Swapping residues in a minibinder against TsaE

The target is the tRNA threonylcarbamoyladenosine biosynthesis protein TsaE from Bacteroidota: MAADNEIIVQSVLALDEVASRILNTYPDSRVFAFHGSMGAGKTTLIKSLCKQLGVDATVSSPTFTIINEYVAEDGIYIYHFDFYRLKSAREAFDTGAADYLSGGGYCFIEWPEVAPEILPDGTIHISILPGSGESERLILIGHSIAASAD

The starting minibinder is: SEEEDEKEVLVPFVLLIKKENGEGLTPLVIQLRKKGEKYYLKIEKEGEEEEEVTFEEFLEKLREELKKAMPGFNDELFEKVKSILKEMLENQ

Predicted complex (target, then binder):
């Protein structure tokens, strides 16, 4: 899916617009969970988000480290999680991820389905689905709208 | 005092990223906004105004717009979209 260079380039340009829209729509949100199959474009969108936040470093999925850390232009920490290789929610907690999720930096989480319990209230969920064509994608973005009792 | 139903919550919206057929990518942005117990649908094209809808009306209009934007769109894909939207709207 990501092997089509022409499609990826055009998707990256559109993904920059999507990333900007996400950050402007949810300016107070820090935790974003990315759902989608292997190769759906999760990491590419995360690269765009990091770019919008001022990260100049190469962003890649943290396959072995589980958590990659970046520092944005204004000193904001950005944590990129990939839960794909974890065997259980317990392992996600054992990585110390909960401390990162509550720490005030940005958290971008791939494969959140491994440990949904670790996600705080107010997490923005981003689902990437294939469209009808090879290069088309549907991106669904939102969060729980369950009202607080207050 | 009673909870203020005036809080505005941006509910799931849909973006389509399409391969250029010689012209470039054209995103389709569909937003659902909840304010109190009411839902407002906005399709961001040519300055569309918000429309008050029920959730079911939103789903029907979303289906129509996706079918127009993607000729190969089918009911199976829409069921996946509906399932995701419902999960996003439910506190899990």
């Amino acid at each position: 899916m990501a092997a089509d260079n022409e499609i990826i380039v055009q998707s990256v340009l559109a993904l920059d617009e999507v990333a900007s829209r996400i950050l402007n729509t949810y300016p107070d949100s820090r935790v974003f969970a990315f759902h989608g199959s292997m190769g759906a474009g999760k990491t590419t969108l995360i690269k765009s988000l990091c770019k919008q936040l001022g990260v100049d470093a190469t962003v890649s999925s943290p396959t072995f480290t589980i958590i990659n850390e970046y520092v944005a232009e204004d000193g904001i920490y950005i944590y990129h999680f990939d839960f794909y290789r974890l065997k259980s929610a317990r392992e996600a907690f054992d990585t110390g991820a909960a401390d990162y999720l509550s720490g005030g930096g940005y958290c971008f989480i791939e494969w959140p389905e491994v440990a949904p319990e670790i996600l705080p209230d107010g997490t923005i969920h981003i689902s990437i689905l294939p469209g009808s064509g090879e290069s088309e994608r549907l991106i669904l973005i939102g969060h729980s709208i369950a009202a607080s009792a207050d | 005092s009673e909870e203020e139903d005036e809080k505005e919550v941006l509910v799931p919206f849909v973006l389509l990223i399409k391969k250029e057929n010689g012209e470039g990518l054209t995103p389709l942005v569909i937003q659902l906004r909840k304010k109190g117990e009411k839902y407002y649908l906005k399709i961001e094209k040519e300055g569309e105004e918000e429309e008050e809808v029920t959730f079911e009306e939103f789903l029907e209009k979303l289906r129509e717009e996706l079918k127009k934007a993607m000729p190969g769109f089918n009911d199976e894909l829409f069921e996946k979209v509906k399932s995701i939207l419902k999960e996003m709207l439910e506190n899990q």

All structures and effects on binding described here are computed predictions, not measurements.

The first variant swaps Asn91→Met in the binder's second helix, and it is predicted to bind about as well as the starting design. Asn91 only grazes the target's Ser144 and Ala146, and methionine only grazes Ser144. A more hydrophobic side chain probably has little to bury at this edge. The starting design stays the best design so far.

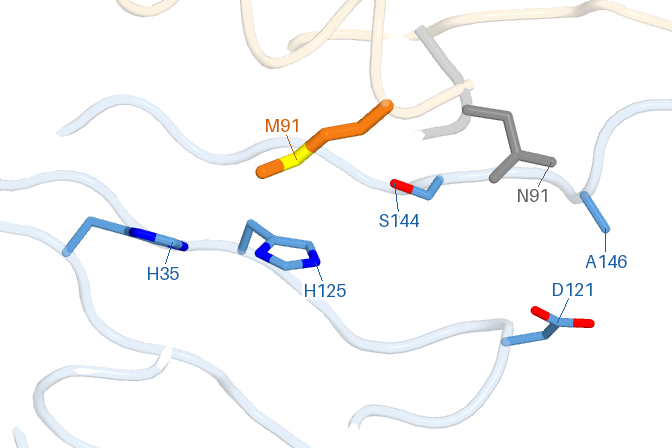
Asn91→Met near the target's His125, Ser144 and Ala146, with the old side chain gray, the new one orange and target residues blue. Each close-up shows one of several predicted models, with close polar atoms joined by dashes; some don't hold up in repeat predictions, and the text doesn't count them.

If the binder is edited by Leu15→Thr, it is expected to bind just as strongly. Leu15, on the binder's first strand, rests against the target's Val18 and Ile141 and pairs its backbone with Ile139. The threonine variant docks differently, with Thr15 hydrogen bonding to the target's Gln10 and the backbone of its Val9. Similar outcomes can thus hide different interfaces. The swap is not kept.

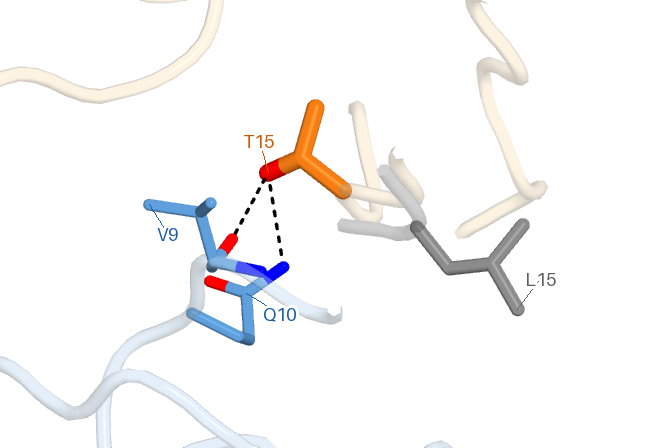
Leu15→Thr with the target's Val9 and Gln10, the old binder laid onto the new pose.

The Leu16→Asp variant shows predicted binding on par with the best design so far. Leu16 lies against the target's Leu138, a poor neighbor for a charged group. With aspartate the pose shifts: residue 16 meets the target's Ile8, and the binder's Pro12 pairs its backbone with the target's Glu6. These gains may offset the loss of contact with the target's Leu140 and Ile141. Leucine stays.

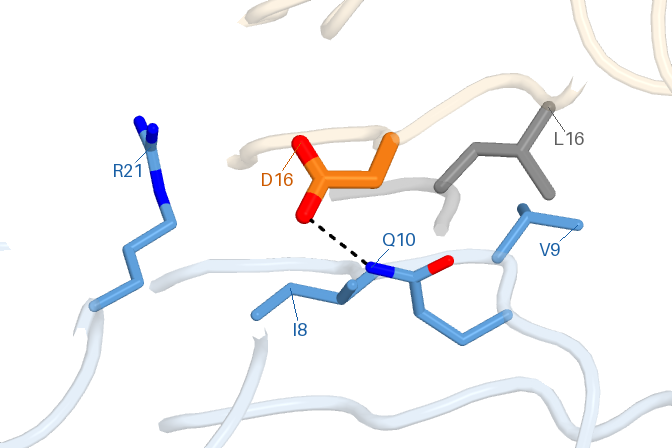
Leu16→Asp with the target's Ile8, Val9, Gln10 and Arg21, the old binder laid onto the new pose.

Next comes Leu16→Val/Leu66→Phe/Gly72→Leu versus the best design so far: the variant is predicted to bind more weakly. Originally, the binder's Leu16 and, more lightly, Leu66 touch the target's Leu138, while Gly72 skims its Ser132. The variant has no reliably modelled placement. Altered packing around Leu138 or the loss of a flexible loop glycine could be responsible, but the swaps cannot be judged separately, and all are dropped.

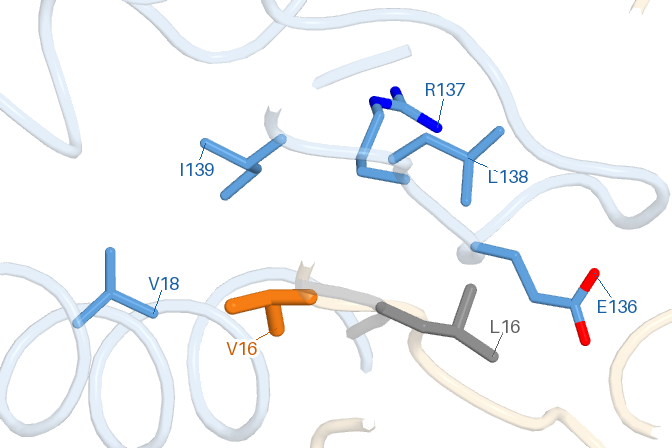
Leu16→Val near the target's Arg137, Leu138 and Ile139, the variant laid onto the earlier design's pose.

With Leu10→Tyr/Leu25→Trp/Ile84→Val, the binder is expected to hold the target less strongly. The binder's Leu10 lies loosely by the target's Thr25, Tyr26 and His143, Leu25 meets Ser11 and Ala14, and Ile84 covers Ser127, Leu129 and Leu140. The variant adds bulk at the first two sites and trims the third. Its docking is too uncertain to show which change matters, and none is kept.

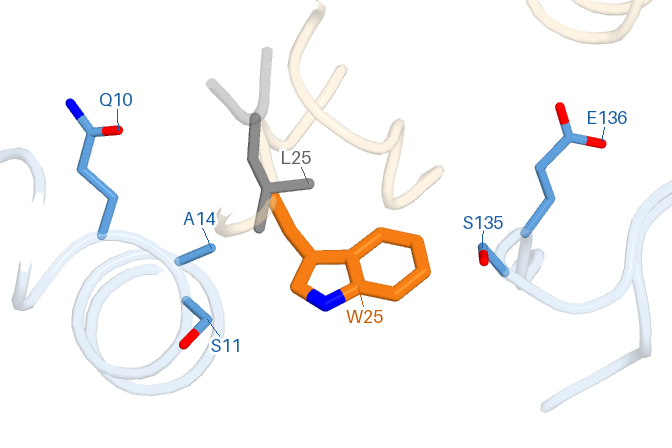
Leu25→Trp near the target's Gln10, Ser11 and Ala14.

The Lys7→Gln/Leu15→Arg/Leu25→Phe variant shows weaker predicted binding than the best design so far, and no dependable complex emerges. The binder's Lys7 has no lasting target contact to lose, whereas its Leu15 and Leu25 both sit in the interface. A charged arginine beside the target's hydrophobic Val18 and Ile141 is a plausible cause, though it is not tested alone. The set is discarded.

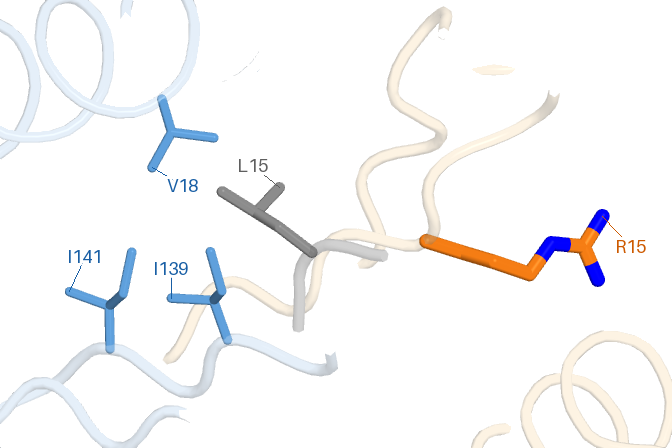
Leu15→Arg near the target's Val18, Ile139 and Ile141, the variant laid onto the earlier design's pose.

For Leu16→Trp/Glu20→Gln/Val81→Met versus the best design so far, the computed binding is weaker. The binder's Glu20 does not consistently reach the target, and Val81 sits lightly by the target's Leu129, Leu138 and Leu140. Tryptophan in place of Leu16 and methionine in place of Val81 might crowd that patch, but without a trustworthy bound arrangement this remains a guess. These swaps are also dropped.

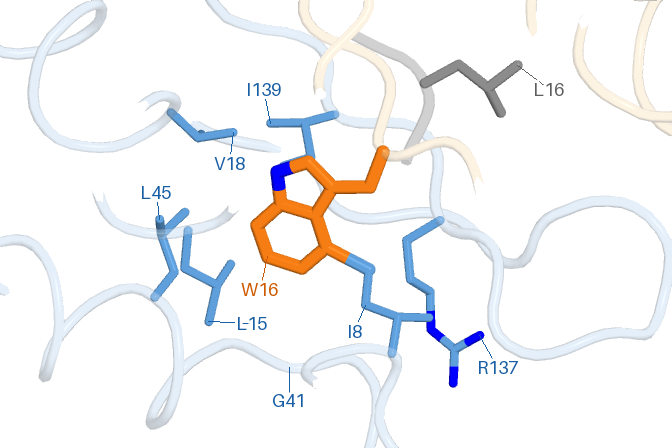
Leu16→Trp with the target's Leu15, Val18, Arg137 and Ile139 among the residues drawn.

If the binder is edited by Leu16→Ile, it is predicted to bind more strongly. Isoleucine keeps the contact with the target's Leu138, and the binder's Phe13 gains one with the target's Thr25. Isoleucine has leucine's size but branches nearer the backbone, which suits a strand and may steady it. Valine branches likewise, but it is smaller and was tried only alongside other swaps. This variant becomes the best design so far.

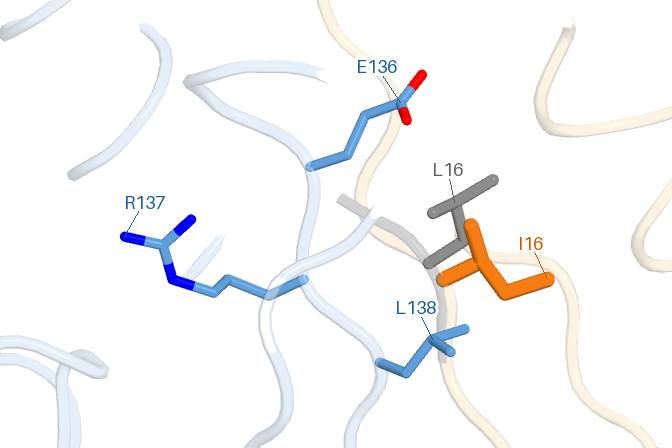
Leu16→Ile beside the target's Glu136, Arg137 and Leu138.

The Leu10→Val variant is expected to show weaker binding than the best design so far, in which Leu10 leans against the target's His143. The shorter valine makes no lasting contact. The binder's Phe13 also loses the target's Thr25 and Tyr26, along with its backbone hydrogen bond to Ile141. Leucine's reach seems to help hold this end of the strand down, and it is retained.

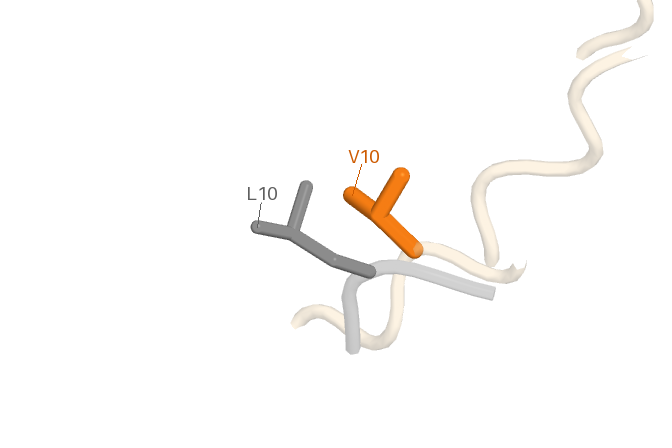
Leu10→Val, the old binder laid onto the new pose, with no target residue close enough to be drawn.

Now take Ile84→Gly versus the best design so far: the variant is predicted to bind more weakly. Ile84 extends from the binder's second helix onto the target's Ser127, Leu129 and Leu140. With glycine, the binder cannot be placed with confidence. Removing the side chain probably uncovers this largely hydrophobic patch, and glycine also tends to destabilize helices. Isoleucine stays.

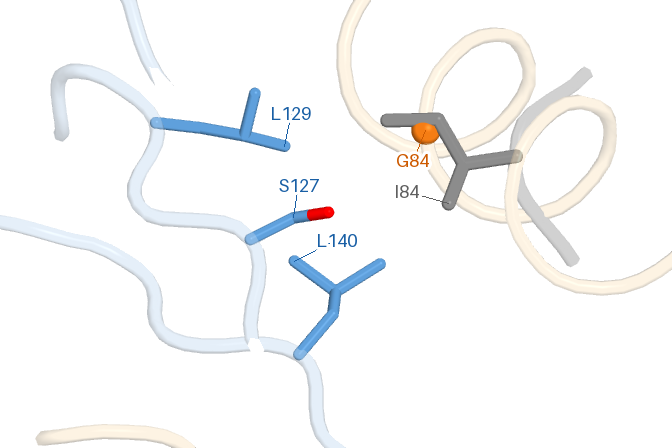
Ile84→Gly with the target's Ser127, Leu129 and Leu140.

Swap Gln92→Glu, and the binder is expected to bind just as strongly. Its last residue only brushes the target's His143, Ser144 and Ile145 as glutamine, and only Ile145 as glutamate. The added charge finds no partner and probably remains in solvent. The swap is not kept.

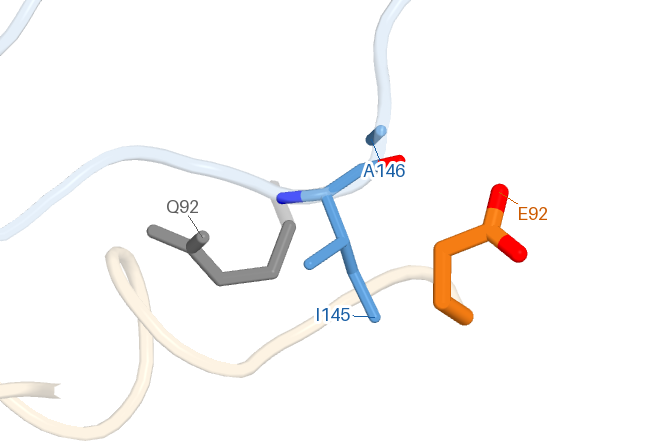
Gln92→Glu near the target's Ile145 and Ala146, the old binder laid onto the new pose.

The Leu25→Asp variant shows computed binding on par with the best design so far. Leu25, on the binder's second strand, now rests against the target's Gln10 and Ala14, while aspartate makes only glancing contact with these and Glu17. Since even a charge is tolerated, leucine's packing here seems to contribute little. Leucine nevertheless stays.

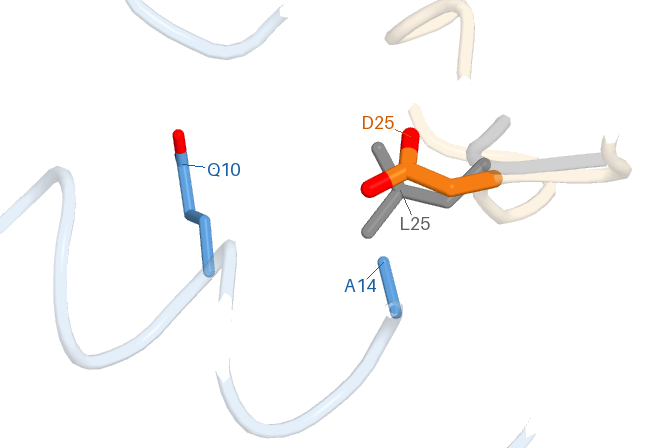
Leu25→Asp beside the target's Gln10 and Ala14.

Next is Pro12→Glu/Val29→Phe/Gly72→Asn versus the best design so far: the variant is predicted to bind far more tightly. Pro12 only skims the target's Ile141 and Gly142. Glu12 forms a salt bridge with the target's Arg21 and a backbone hydrogen bond with Ile141, and unlike proline it has a backbone NH available for strand pairing. Phe29 lies against Arg21 as valine did, but offers a broad aromatic face. Asn72 nestles against the target's Ser132, where glycine made a backbone hydrogen bond.

The binder's first strand also appears to slide by one residue. Its Phe13 gives up Thr25, Tyr26 and the bond to Ile141, turning to the target's Leu138 and Leu140, while its Val14 now pairs with the target's Ile139. No swap is tested alone, so the credit is shared, and all three are carried forward.

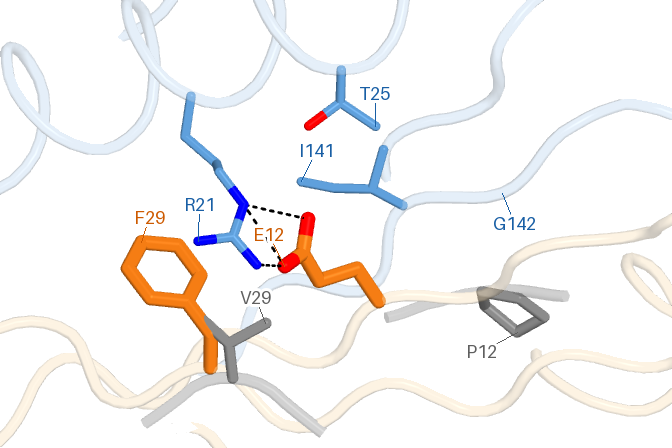
Pro12→Glu/Val29→Phe with the target's Arg21, Thr25, Ile141 and Gly142.

If this new binder is edited by Leu77→Tyr, it is expected to bind more strongly. Leu77, in the second helix, touches the target's Leu129. Tyrosine spans both Leu129 and Leu138 and hydrogen bonds to the backbone of Pro130. A hydrophobic ring with a polar tip seems to suit this border between strand and loop, outweighing a lost contact between the binder's Ile16 and the target's Ala14. This becomes the best design so far.

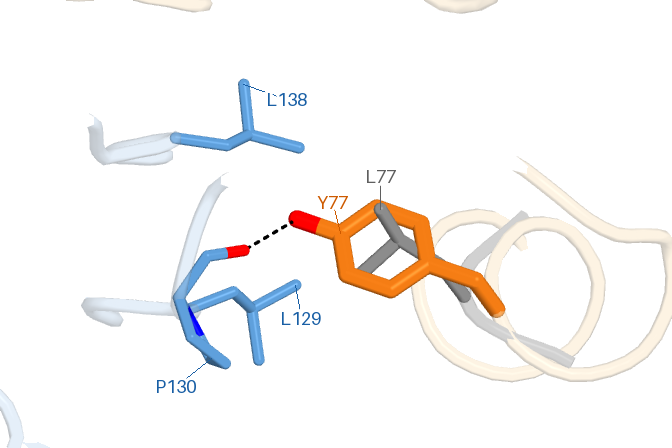
Leu77→Tyr with the target's Leu129, Pro130 and Leu138.

The Glu8→Pro/Val9→Pro/Pro27→Ile variant shows weaker predicted binding than the best design so far. Glu8 and Val9 hardly engage the target, whereas the prolines meet its Tyr26 and Thr25, and Ile27 adds Ala14 to Pro27's contacts with Glu17 and Val18. However, the binder's Leu10 loses its backbone bond to the target's His143, Ile16 leaves the target's Leu15, and Tyr77 leaves Leu129. Consecutive prolines may distort the strand, although their effect is not isolated. The set is dropped.

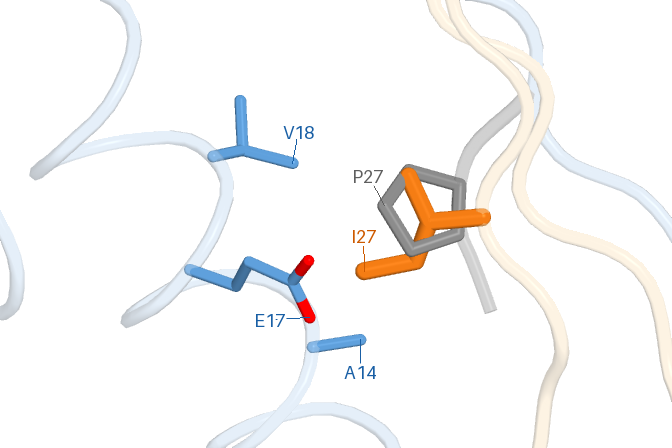
Pro27→Ile beside the target's Ala14, Glu17 and Val18.

With Lys7→Val set against the best design so far, the two are predicted to bind about the same. Lys7 now reaches the target's Ala146, which valine does not. The binder's Leu10 loses its bond to the target's His143 and Pro27 leaves Val18, while Glu12 lies more closely against Arg21. These shifts appear to balance, and lysine stays.

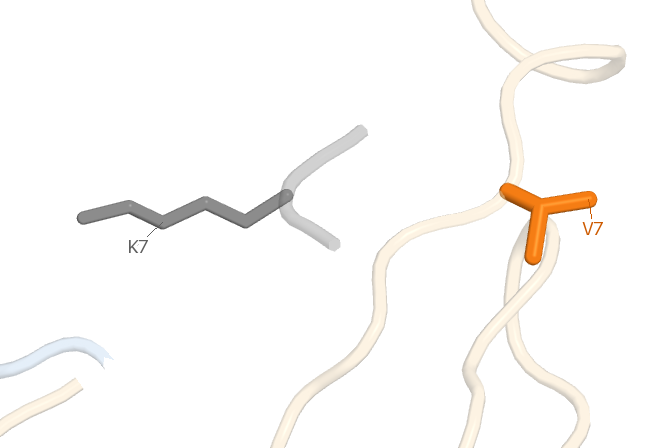
Lys7→Val, the old binder laid onto the new pose, with no target residue close enough to be drawn.

Edited by Ser83→Glu, the binder is expected to bind just as strongly. Although position 83 neighbors Ile84 in the second helix, neither serine nor glutamate consistently touches the target, so the charge probably has nothing to act on. The swap is not kept.

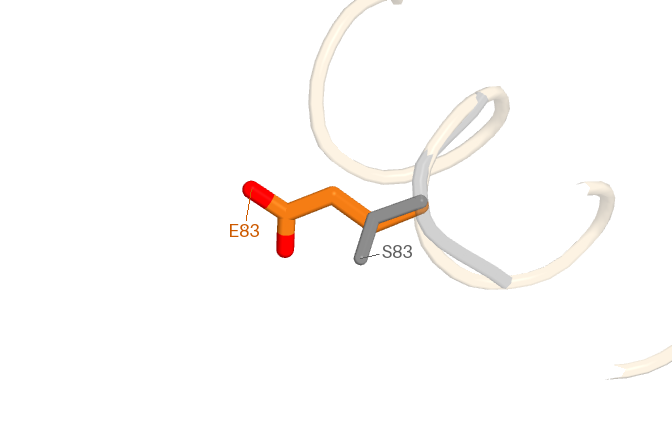
Ser83→Glu, with no target residue close enough to be drawn.

The Gln92→Met variant shows modelled binding on par with the best design so far. Gln92 now rests against the target's Ser144, and methionine instead reaches His125, Gly142 and His143. Meanwhile the binder's Met88 loses the target's Ile141, and Pro27 loses Val18. As with glutamate, changing this likely mobile chain end makes little net difference, and glutamine stays.

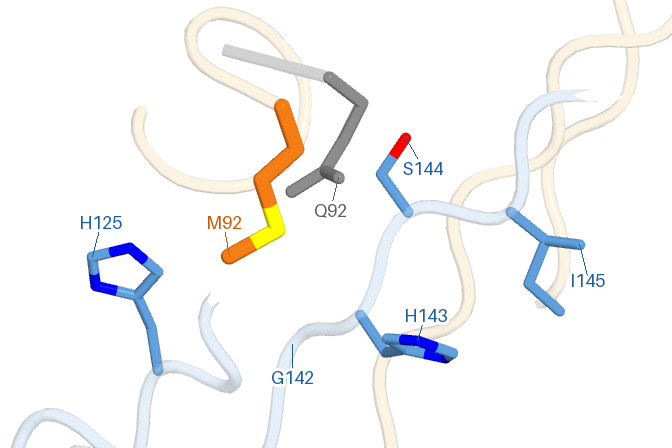
Gln92→Met with the target's His125, Gly142, His143 and Ser144.

The best design overall carries Pro12→Glu/Leu16→Ile/Val29→Phe/Gly72→Asn/Leu77→Tyr. Its interface is modelled with confidence, and it is predicted to bind far more strongly than the starting design.

Its sequence is: SEEEDEKEVLVEFVLIIKKENGEGLTPLFIQLRKKGEKYYLKIEKEGEEEEEVTFEEFLEKLREELKKAMPNFNDEYFEKVKSILKEMLENQ

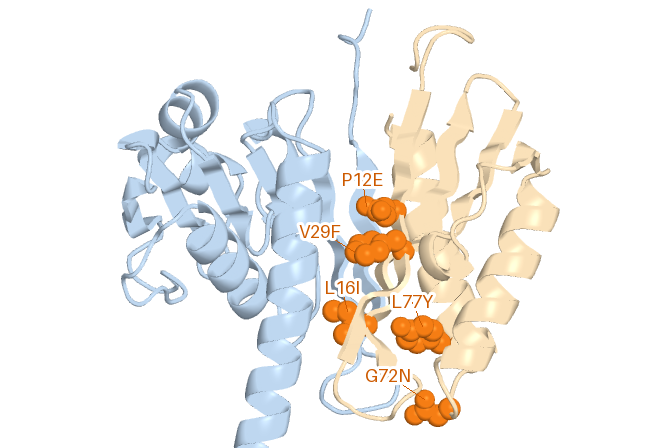
The whole final complex, with the target pale blue, the binder pale orange and side chains that differ from the start as orange spheres.

Against this target, the predictions favor a binder strand that pairs along an exposed strand of the target. The binder's Leu10, Glu12, Val14 and Ile16 make backbone hydrogen bonds with the target's His143, Ile141, Ile139 and Arg137, respectively. Isoleucine is favored over leucine at position 16, and leucine over valine at position 10, though both comparisons precede the strand's apparent slide.

The target's Leu129, Leu138 and Leu140 call for hydrophobic cover, supplied chiefly by the binder's Phe13, Leu15, Tyr77, Ile84 and Met88. Position 84 appears to need a substantial nonpolar side chain, and position 77 benefits from a ring that can also hydrogen bond to the target's Pro130 backbone. In the favored design, the target's Arg21 is met by the acidic Glu12 and Glu44 and the aromatic Phe29, while Asn72 hydrogen bonds to the target's Ser132. Of these, Glu12, Phe29 and Asn72 are supported only as a group.

The predictions argue against removing the side chain at position 84 and, less certainly, against prolines in the pairing strand or combinations that add bulky residues at positions 15, 16 or 25. Single swaps tried at binder positions 7, 25, 83, 91 and 92 change predicted binding little, so the paired strand, the leucine patch and Arg21 look like the places that deserve most attention.